The binder covered a patch on an XRE family transcriptional regulator from Rhodanobacteraceae, made up of a short helix rich in small residues and ending in a histidine, together with nearby loops, a phenylalanine and a lysine. The binder, a miniprotein of 94 residues, met this surface with its second and fourth helices. No measurements were involved here, and all structures and effects were computed predictions.

Target sequence: MPVQNARHQNLKKVLAQLKREGIVGFADQAEHLGNVTPGKLSAMAHGAPIDVLFSEHVEWVLHRRRGWMDELHEDDPLEA

Starting binder sequence: SPEIYQAFYGLLGDEEQAYLASEVVAAAPDVEVFNLLENALKELKKKGNEKVIESFLVYILDDIDEIEDEEGKISKEQALEIIRKHFEKAKARA

Co-folded model of the target and the binder:
């Protein structure tokens, strides 16, 4: 599904950025993001469906515009 | 694989745990990897501590993610060593 592909790519970018900031394992990443267990975060990072509530939570935590998680940001990720 | 997921779901009764377990095997598809993981999960489930099972699987996947290739694969020997390492730690917590 196209929206799931965008969500998974964006989650990968988010987790990679957290890792660059020293927040490496899923437990520490889940604590940083909030409102997600380490198991659920790991499952989503490995392809499990990413629902809209978690997507909106990520957008809120990272101060991204609504809908950011549903859009591809490959070469020029436009942030509103 | 649907078959591997269903085996772990039958053992664990939990969709998330079964999904995570199937992802561990997917990184190194091999009957020995499956059997070791299944036996470890059987032992941990006897203790009834769901948080220990979750952390066991999450820490395995953390380690796999650090060393996997571009296709998300590791060697059979790497998988067995990672599973054994985290099983010993999980037993100490259970």
């Amino acid at each position: 599904m196209p929206v799931q592909n965008a969500r998974h790519q964006n989650l990968k970018k988010v987790l990679a950025q957290l890792k660059r900031e020293g927040i490496v394992g899923f437990a520490d990443q889940a604590e940083h993001l909030g409102n997600v267990t380490p198991g659920k975060l790991s499952a989503m990072a490995h392809g499990a469906p990413i629902d809209v509530l978690f997507s909106e939570h990520v957008e809120w935590v990272l101060h991204r515009r609504r809908g950011w998680m549903d859009e591809l940001h490959e070469d020029d990720p436009l942030e509103a | 694989s649907p078959e591997i997921y269903q085996a772990f779901y039958g053992l664990l009764g939990d969709e998330e745990q079964a999904y995570l377990a199937s992802e561990v095997v997917a990184a190194a598809p091999d009957v020995e990897v499956f059997n070791l993981l299944e036996n470890a999960l059987k032992e941990l489930k006897k203790k009834g501590n769901e948080k220990v099972i979750e952390s066991f699987l999450v820490y395995i996947l953390d380690d796999i993610d650090e060393i996997e290739d571009e296709e998300g694969k590791i060697s059979k020997e790497q998988a067995l060593e990672i599973i054994r390492k985290h099983f010993e730690k999980a037993k100490a917590r259970a």

Each variant carried one substitution in the working design, meaning the best binder sequence up to that point, initially the starting one.

## Asp65 to Glu

The binder's Asp65, in helix 4, formed a hydrogen bond with target His46 and was changed to Glu. Of the two, the working design was by far the better predicted binder. The variant could not be placed reliably on the target. Since the charge was unchanged, the extra methylene may have pushed the carboxylate out of bonding position.

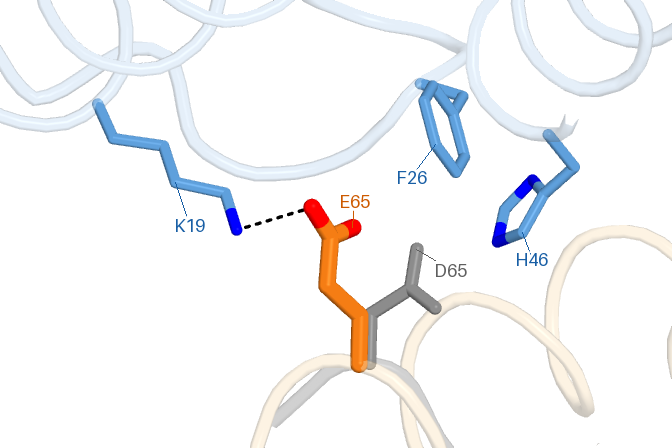
Asp65 to Glu, with the old side chain in gray, the new one in orange and target Lys19, Phe26 and His46 in blue. These views use one predicted model apiece and draw its polar contacts as dashes; the discussion ignores those that don't recur across predictions.

## Tyr19 to Leu

Leu replaced Tyr19 in binder helix 2, which lay against target Ala43, His46 and Ala48 and hydrogen bonded to the backbone of the latter two. With Leu in the sequence, predicted affinity was much lower. No dependable binding arrangement emerged, perhaps because a short, branched side chain could not cover the same surface as a flat ring.

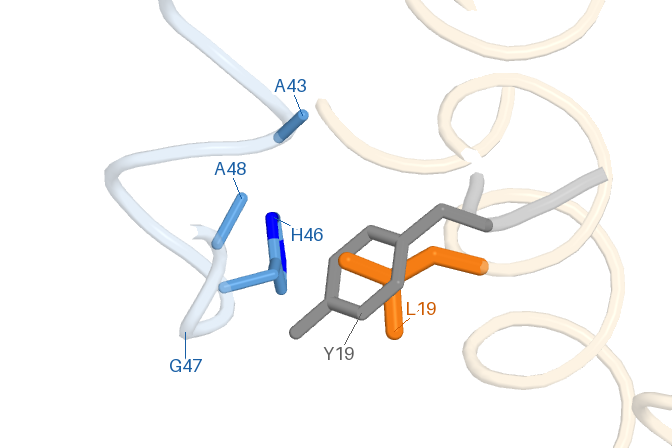
Tyr19 to Leu beside target Ala43, His46, Gly47 and Ala48.

## Leu61 to Glu

Leu61, which rested against target His46 from binder helix 4, became Glu. By the model's reckoning, this variant bound far more weakly than the working design. Its position on the target was uncertain. A carboxylate is costly to withdraw from water and probably suited this packing site poorly.

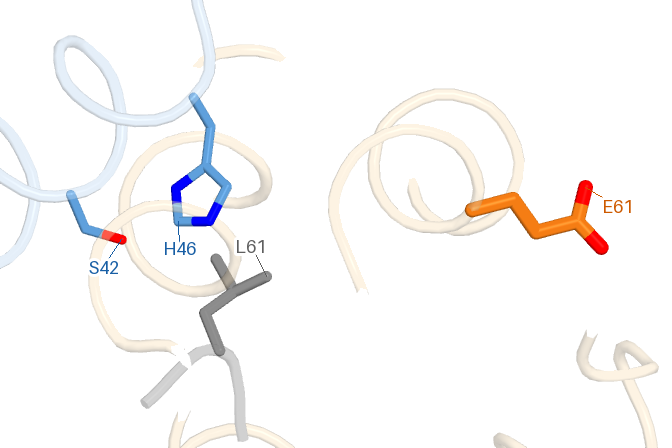
Leu61 to Glu, overlaid on the working design's pose, with target Ser42 and His46.

## Leu20 to His

His was substituted for Leu20 of binder helix 2, which sat over target Gly39, Ser42 and Ala43. Introducing it sharply lowered the computed affinity, and left no trustworthy model of the complex. Such small target residues let a helix approach closely, likely leaving little room for a rigid, polar ring.

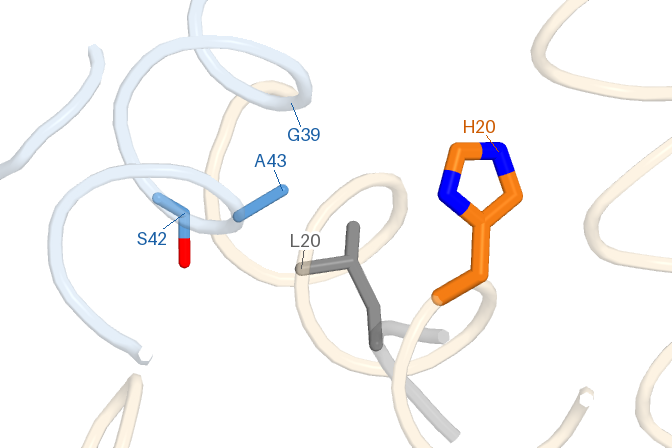
Leu20 to His, overlaid on the working design's pose, with target Gly39, Ser42 and Ala43.

## Tyr19 to Asn

The binder's Tyr19, whose ring met target Ala43, His46 and Ala48, was next changed to Asn. On this prediction, binding became much weaker. The new contacts could not be established. An amide can form hydrogen bonds, but it presumably lacked the reach and broad face of the ring.

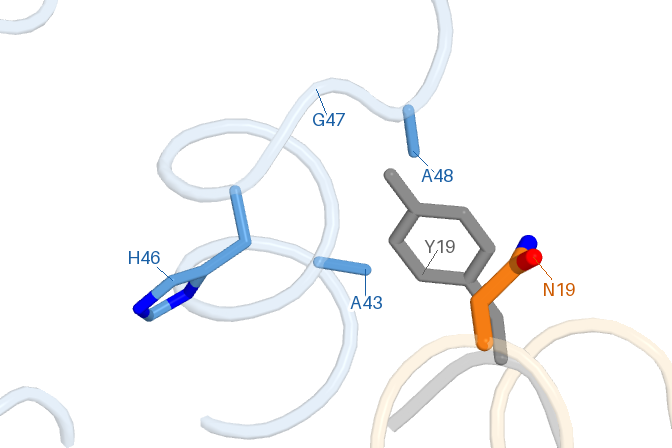
Tyr19 to Asn near target Ala43, His46, Gly47 and Ala48.

## Leu20 to Phe

Phe took the place of the binder's Leu20, opposite target Gly39, Ser42 and Ala43. Between this variant and the working design, the prediction strongly favored the working design. No convincing bound structure was found. As Phe is also nonpolar, its size or shape was the likely difficulty.

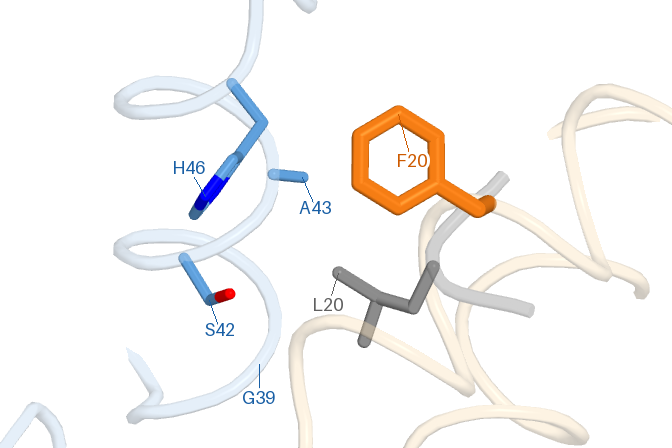
Leu20 to Phe with target Gly39, Ser42, Ala43 and His46.

## Leu20 to Arg

The same binder leucine, in contact with target Gly39, Ser42 and Ala43, was changed to Arg. Once Arg was present, expected affinity was far lower, and the binder's placement was unresolved. Together with His and Phe, this long, charged residue suggested that the site called for a compact, nonpolar side chain.

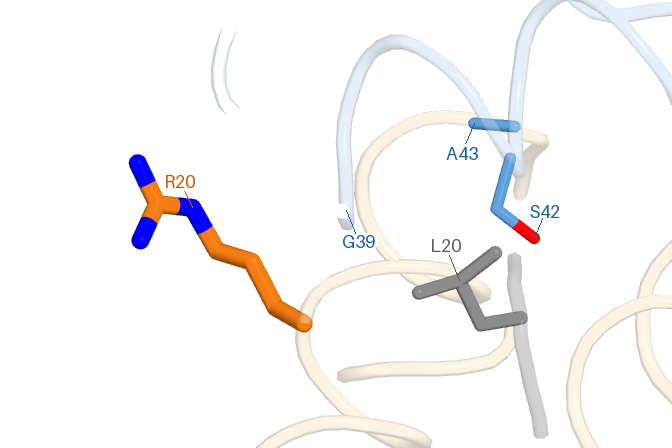
Leu20 to Arg, overlaid on the working design's pose, with target Gly39, Ser42 and Ala43.

## Asp62 to Asn

Asn replaced Asp62 in binder helix 4, which touched target Gly25 and hydrogen bonded to the backbone of Phe26. The model rated the variant a much weaker binder than the working design and gave it no reliable orientation. Backbone NH groups near the start of a helix often favor a carboxylate, which may explain why a neutral amide of similar size fell short.

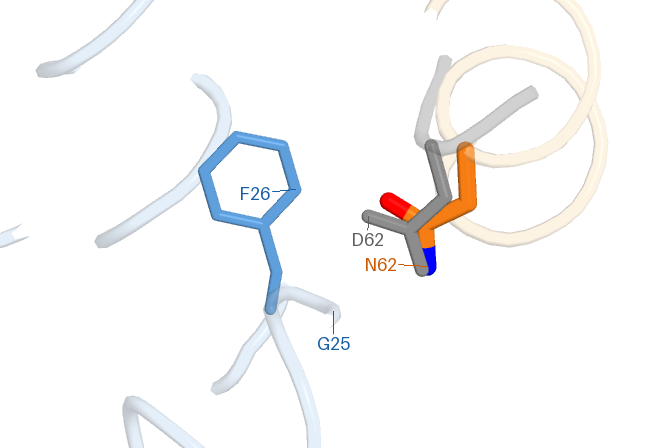
Asp62 to Asn beside target Gly25 and Phe26.

## Tyr19 to Phe

Tyr19 to Phe removed the hydroxyl from the binder ring that contacted target Ala43, His46 and Ala48. This substitution raised the predicted affinity, and the variant became the working design. Phe19 lost the hydrogen bonds to the target backbone but kept the packing and also met target Gly47. The ring therefore seemed to be the important part, and it may have settled more closely without a hydroxyl to accommodate.

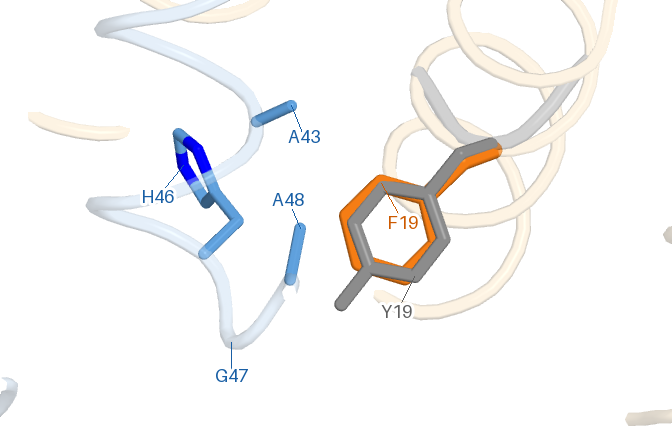
Tyr19 to Phe with target Ala43, His46, Gly47 and Ala48.

## Glu54 to Tyr

Glu54 of binder helix 4, which touched target Gly39 and hydrogen bonded to its backbone, became Tyr. The calculation indicated much weaker binding than for the working design, now carrying Phe19. The complex was too uncertain to interpret, though a bulky ring plausibly could not replace a carboxylate so near the target backbone.

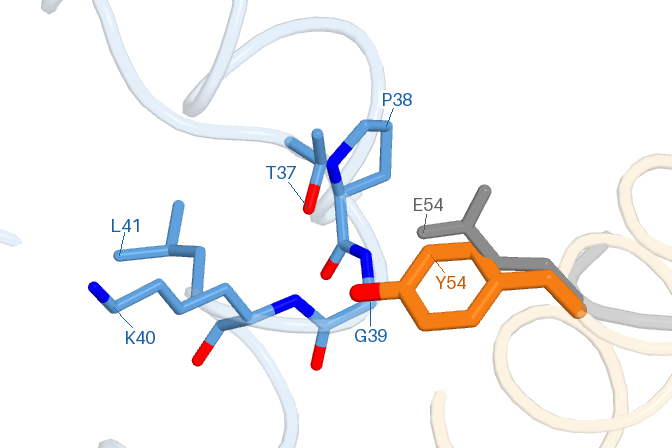
Glu54 to Tyr, overlaid on the working design's pose, with target Thr37, Pro38, Gly39, Lys40 and Leu41.

## Leu61 to Phe

The binder's Leu61, a neighbor of target His46, was changed to Phe. Neither sequence was clearly the better predicted binder, so Leu stayed. Phe61 still lay against His46, while binder Asp65 gained contact with target Phe26 and binder Glu23 lost contact with His46. Set beside the Glu variant, this suggested that nonpolar character mattered more here than exact shape.

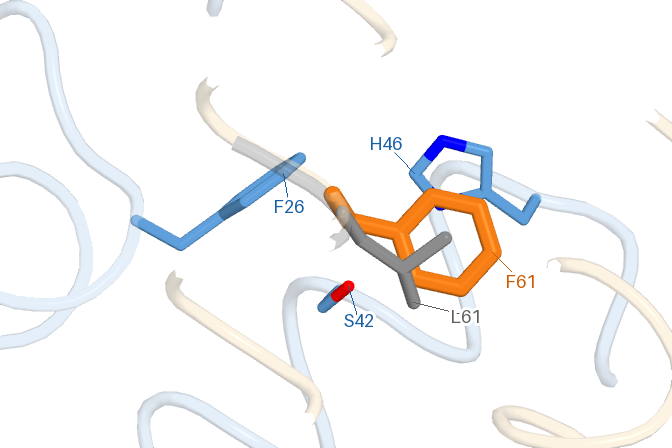
Leu61 to Phe near target Phe26, Ser42 and His46.

## Asp65 to Thr

Thr replaced the binder's Asp65, the hydrogen bond partner of target His46. With Thr in place, computed affinity was lower, and Asp was retained. Thr65 only grazed target Phe26 and His46, and the hydrogen bond was gone. Thr was probably too short where Glu had been too long, although loss of the charge could also have mattered.

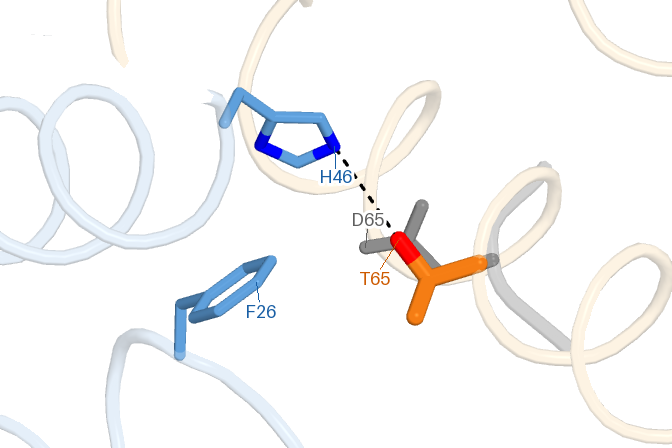
Asp65 to Thr beside target Phe26 and His46.

## Glu38 to Lys

Glu38 to Lys reversed a charge in binder helix 3, at a position with no persistent target contact. In the model's estimate, the variant bound more strongly than the working design, and it was carried forward. Lys38 also made no lasting contact, and binder Phe19 lost its contact with target Gly47. The contacts did not explain the gain; a longer-range effect of making the acidic binder less negative was one possibility.

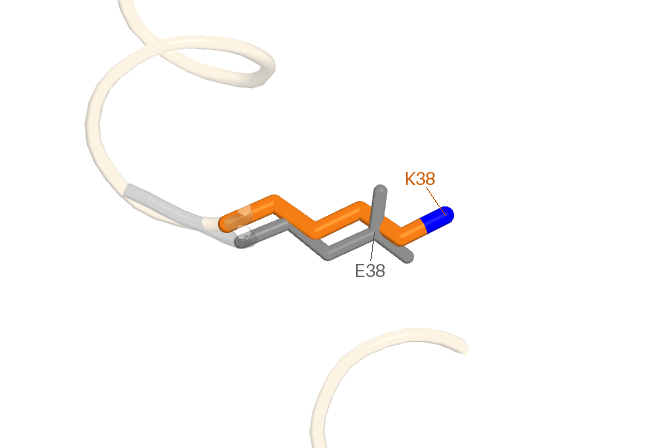
Glu38 to Lys, with no target residue near enough to be drawn.

## Asp69 to Gly

Gly was substituted for Asp69 of binder helix 4, which by now formed the salt bridge to target Lys19 originally made by binder Glu66. Introducing Gly lowered the predicted affinity, so Asp stayed. Gly69 had no steady contact with the target. Loss of the charge pair was a likely cause, and glycine may also have loosened the helix.

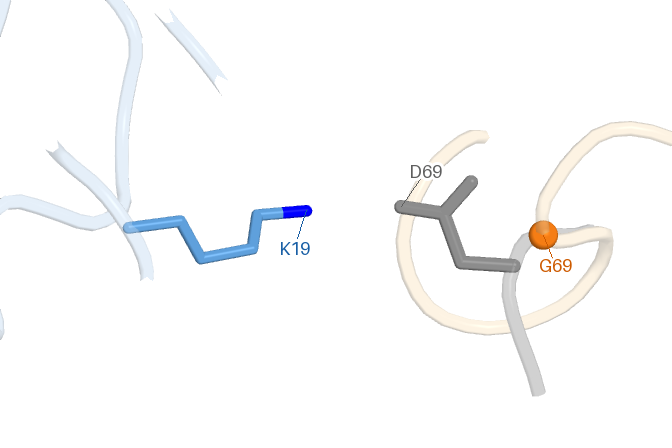
Asp69 to Gly with target Lys19.

## Pro2 to Glu

Pro2, in a loop at the binder's amino terminus and without a regular partner on the target, became Glu. On this prediction, binding was about the same, and Pro was kept. Glu2 likewise found no partner. Binder Asp65 gained contact with target Phe26 and binder Asp69 lost its bridge to target Lys19, suggesting that this bridge was not indispensable.

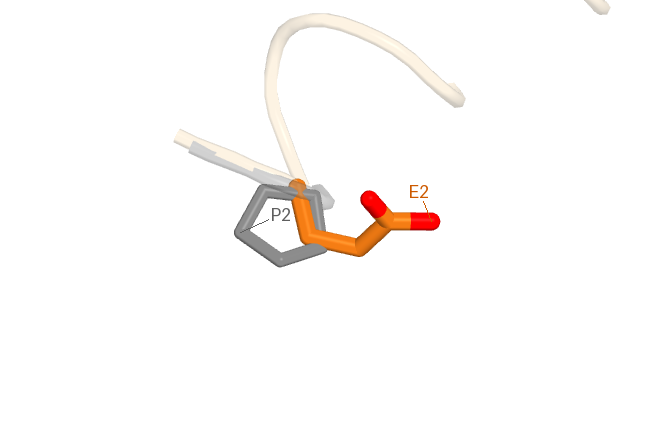
Pro2 to Glu, with no target residue close enough to appear.

## Glu23 to Lys

Lys replaced Glu23 of binder helix 2, which leaned against target His46. Of the two sequences, the variant was the better predicted binder and became the working design. Lys23 touched the same histidine, so no new contact accounted for the gain. As at binder position 38, a more favorable charge balance may have contributed.

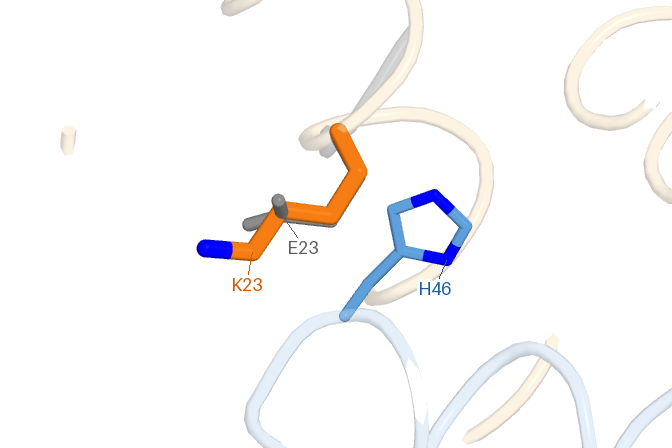
Glu23 to Lys beside target His46.

## Glu16 to Val

Glu16 in binder helix 2, which lay along target Gly39 and Lys40 and hydrogen bonded to the Lys40 backbone, was changed to Val. Once Val was in the sequence, expected affinity was lower, and Glu was retained. Val16 touched only Gly39, and binder Asp69 lost its bridge to target Lys19. The short, nonpolar side chain probably could neither reach Lys40 nor make up for the hydrogen bond.

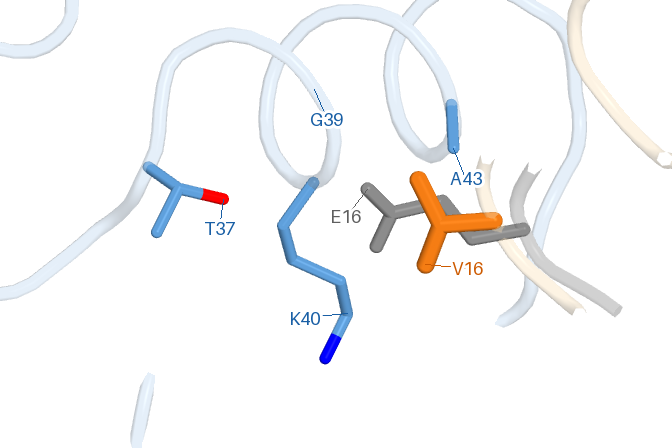
Glu16 to Val with target Thr37, Gly39, Lys40 and Ala43.

## The design and its interface

The best design combined Tyr19 to Phe, Glu38 to Lys and Glu23 to Lys. It was predicted to bind far better than the starting sequence, and its interface was modelled with confidence, with binder Phe19 again touching target Gly47.

Final binder sequence: SPEIYQAFYGLLGDEEQAFLASKVVAAAPDVEVFNLLKNALKELKKKGNEKVIESFLVYILDDIDEIEDEEGKISKEQALEIIRKHFEKAKARA

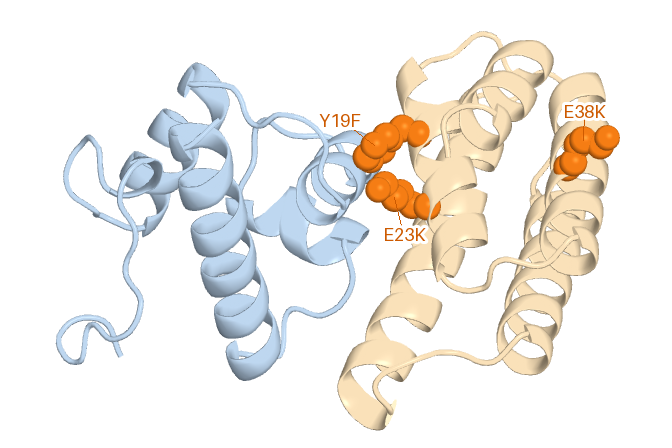
The whole final complex, with the target in pale blue, the binder in pale orange and the substituted Phe19, Lys23 and Lys38 side chains as orange spheres.

The predictions favored a closely fitted nonpolar center. Binder position 19 called for an aromatic ring, preferably Phe, against target Ala43 and His46 through Ala48, and position 20 for Leu over the small residues of the target helix. Position 61 accepted Leu or Phe beside target His46. Binder Val58 contacted target Phe26 and Pro38 but was never varied.

Around this center, the predictions favored keeping the acidic binder residues that had specific partners: Glu16, Glu54 and Asp62 for the target backbone at Lys40, Gly39 and Phe26, respectively, Asp65 for target His46 and, less certainly, Asp69 for target Lys19. Lys was preferred to Glu at binder positions 23 and 38, where the acid had no such bond. The changes to avoid, on this computed evidence, were removing the ring at 19, placing larger residues at 20, putting an acid at 61 and replacing the bonded carboxylates, even with relatives as close as Asn at 62 or Glu at 65.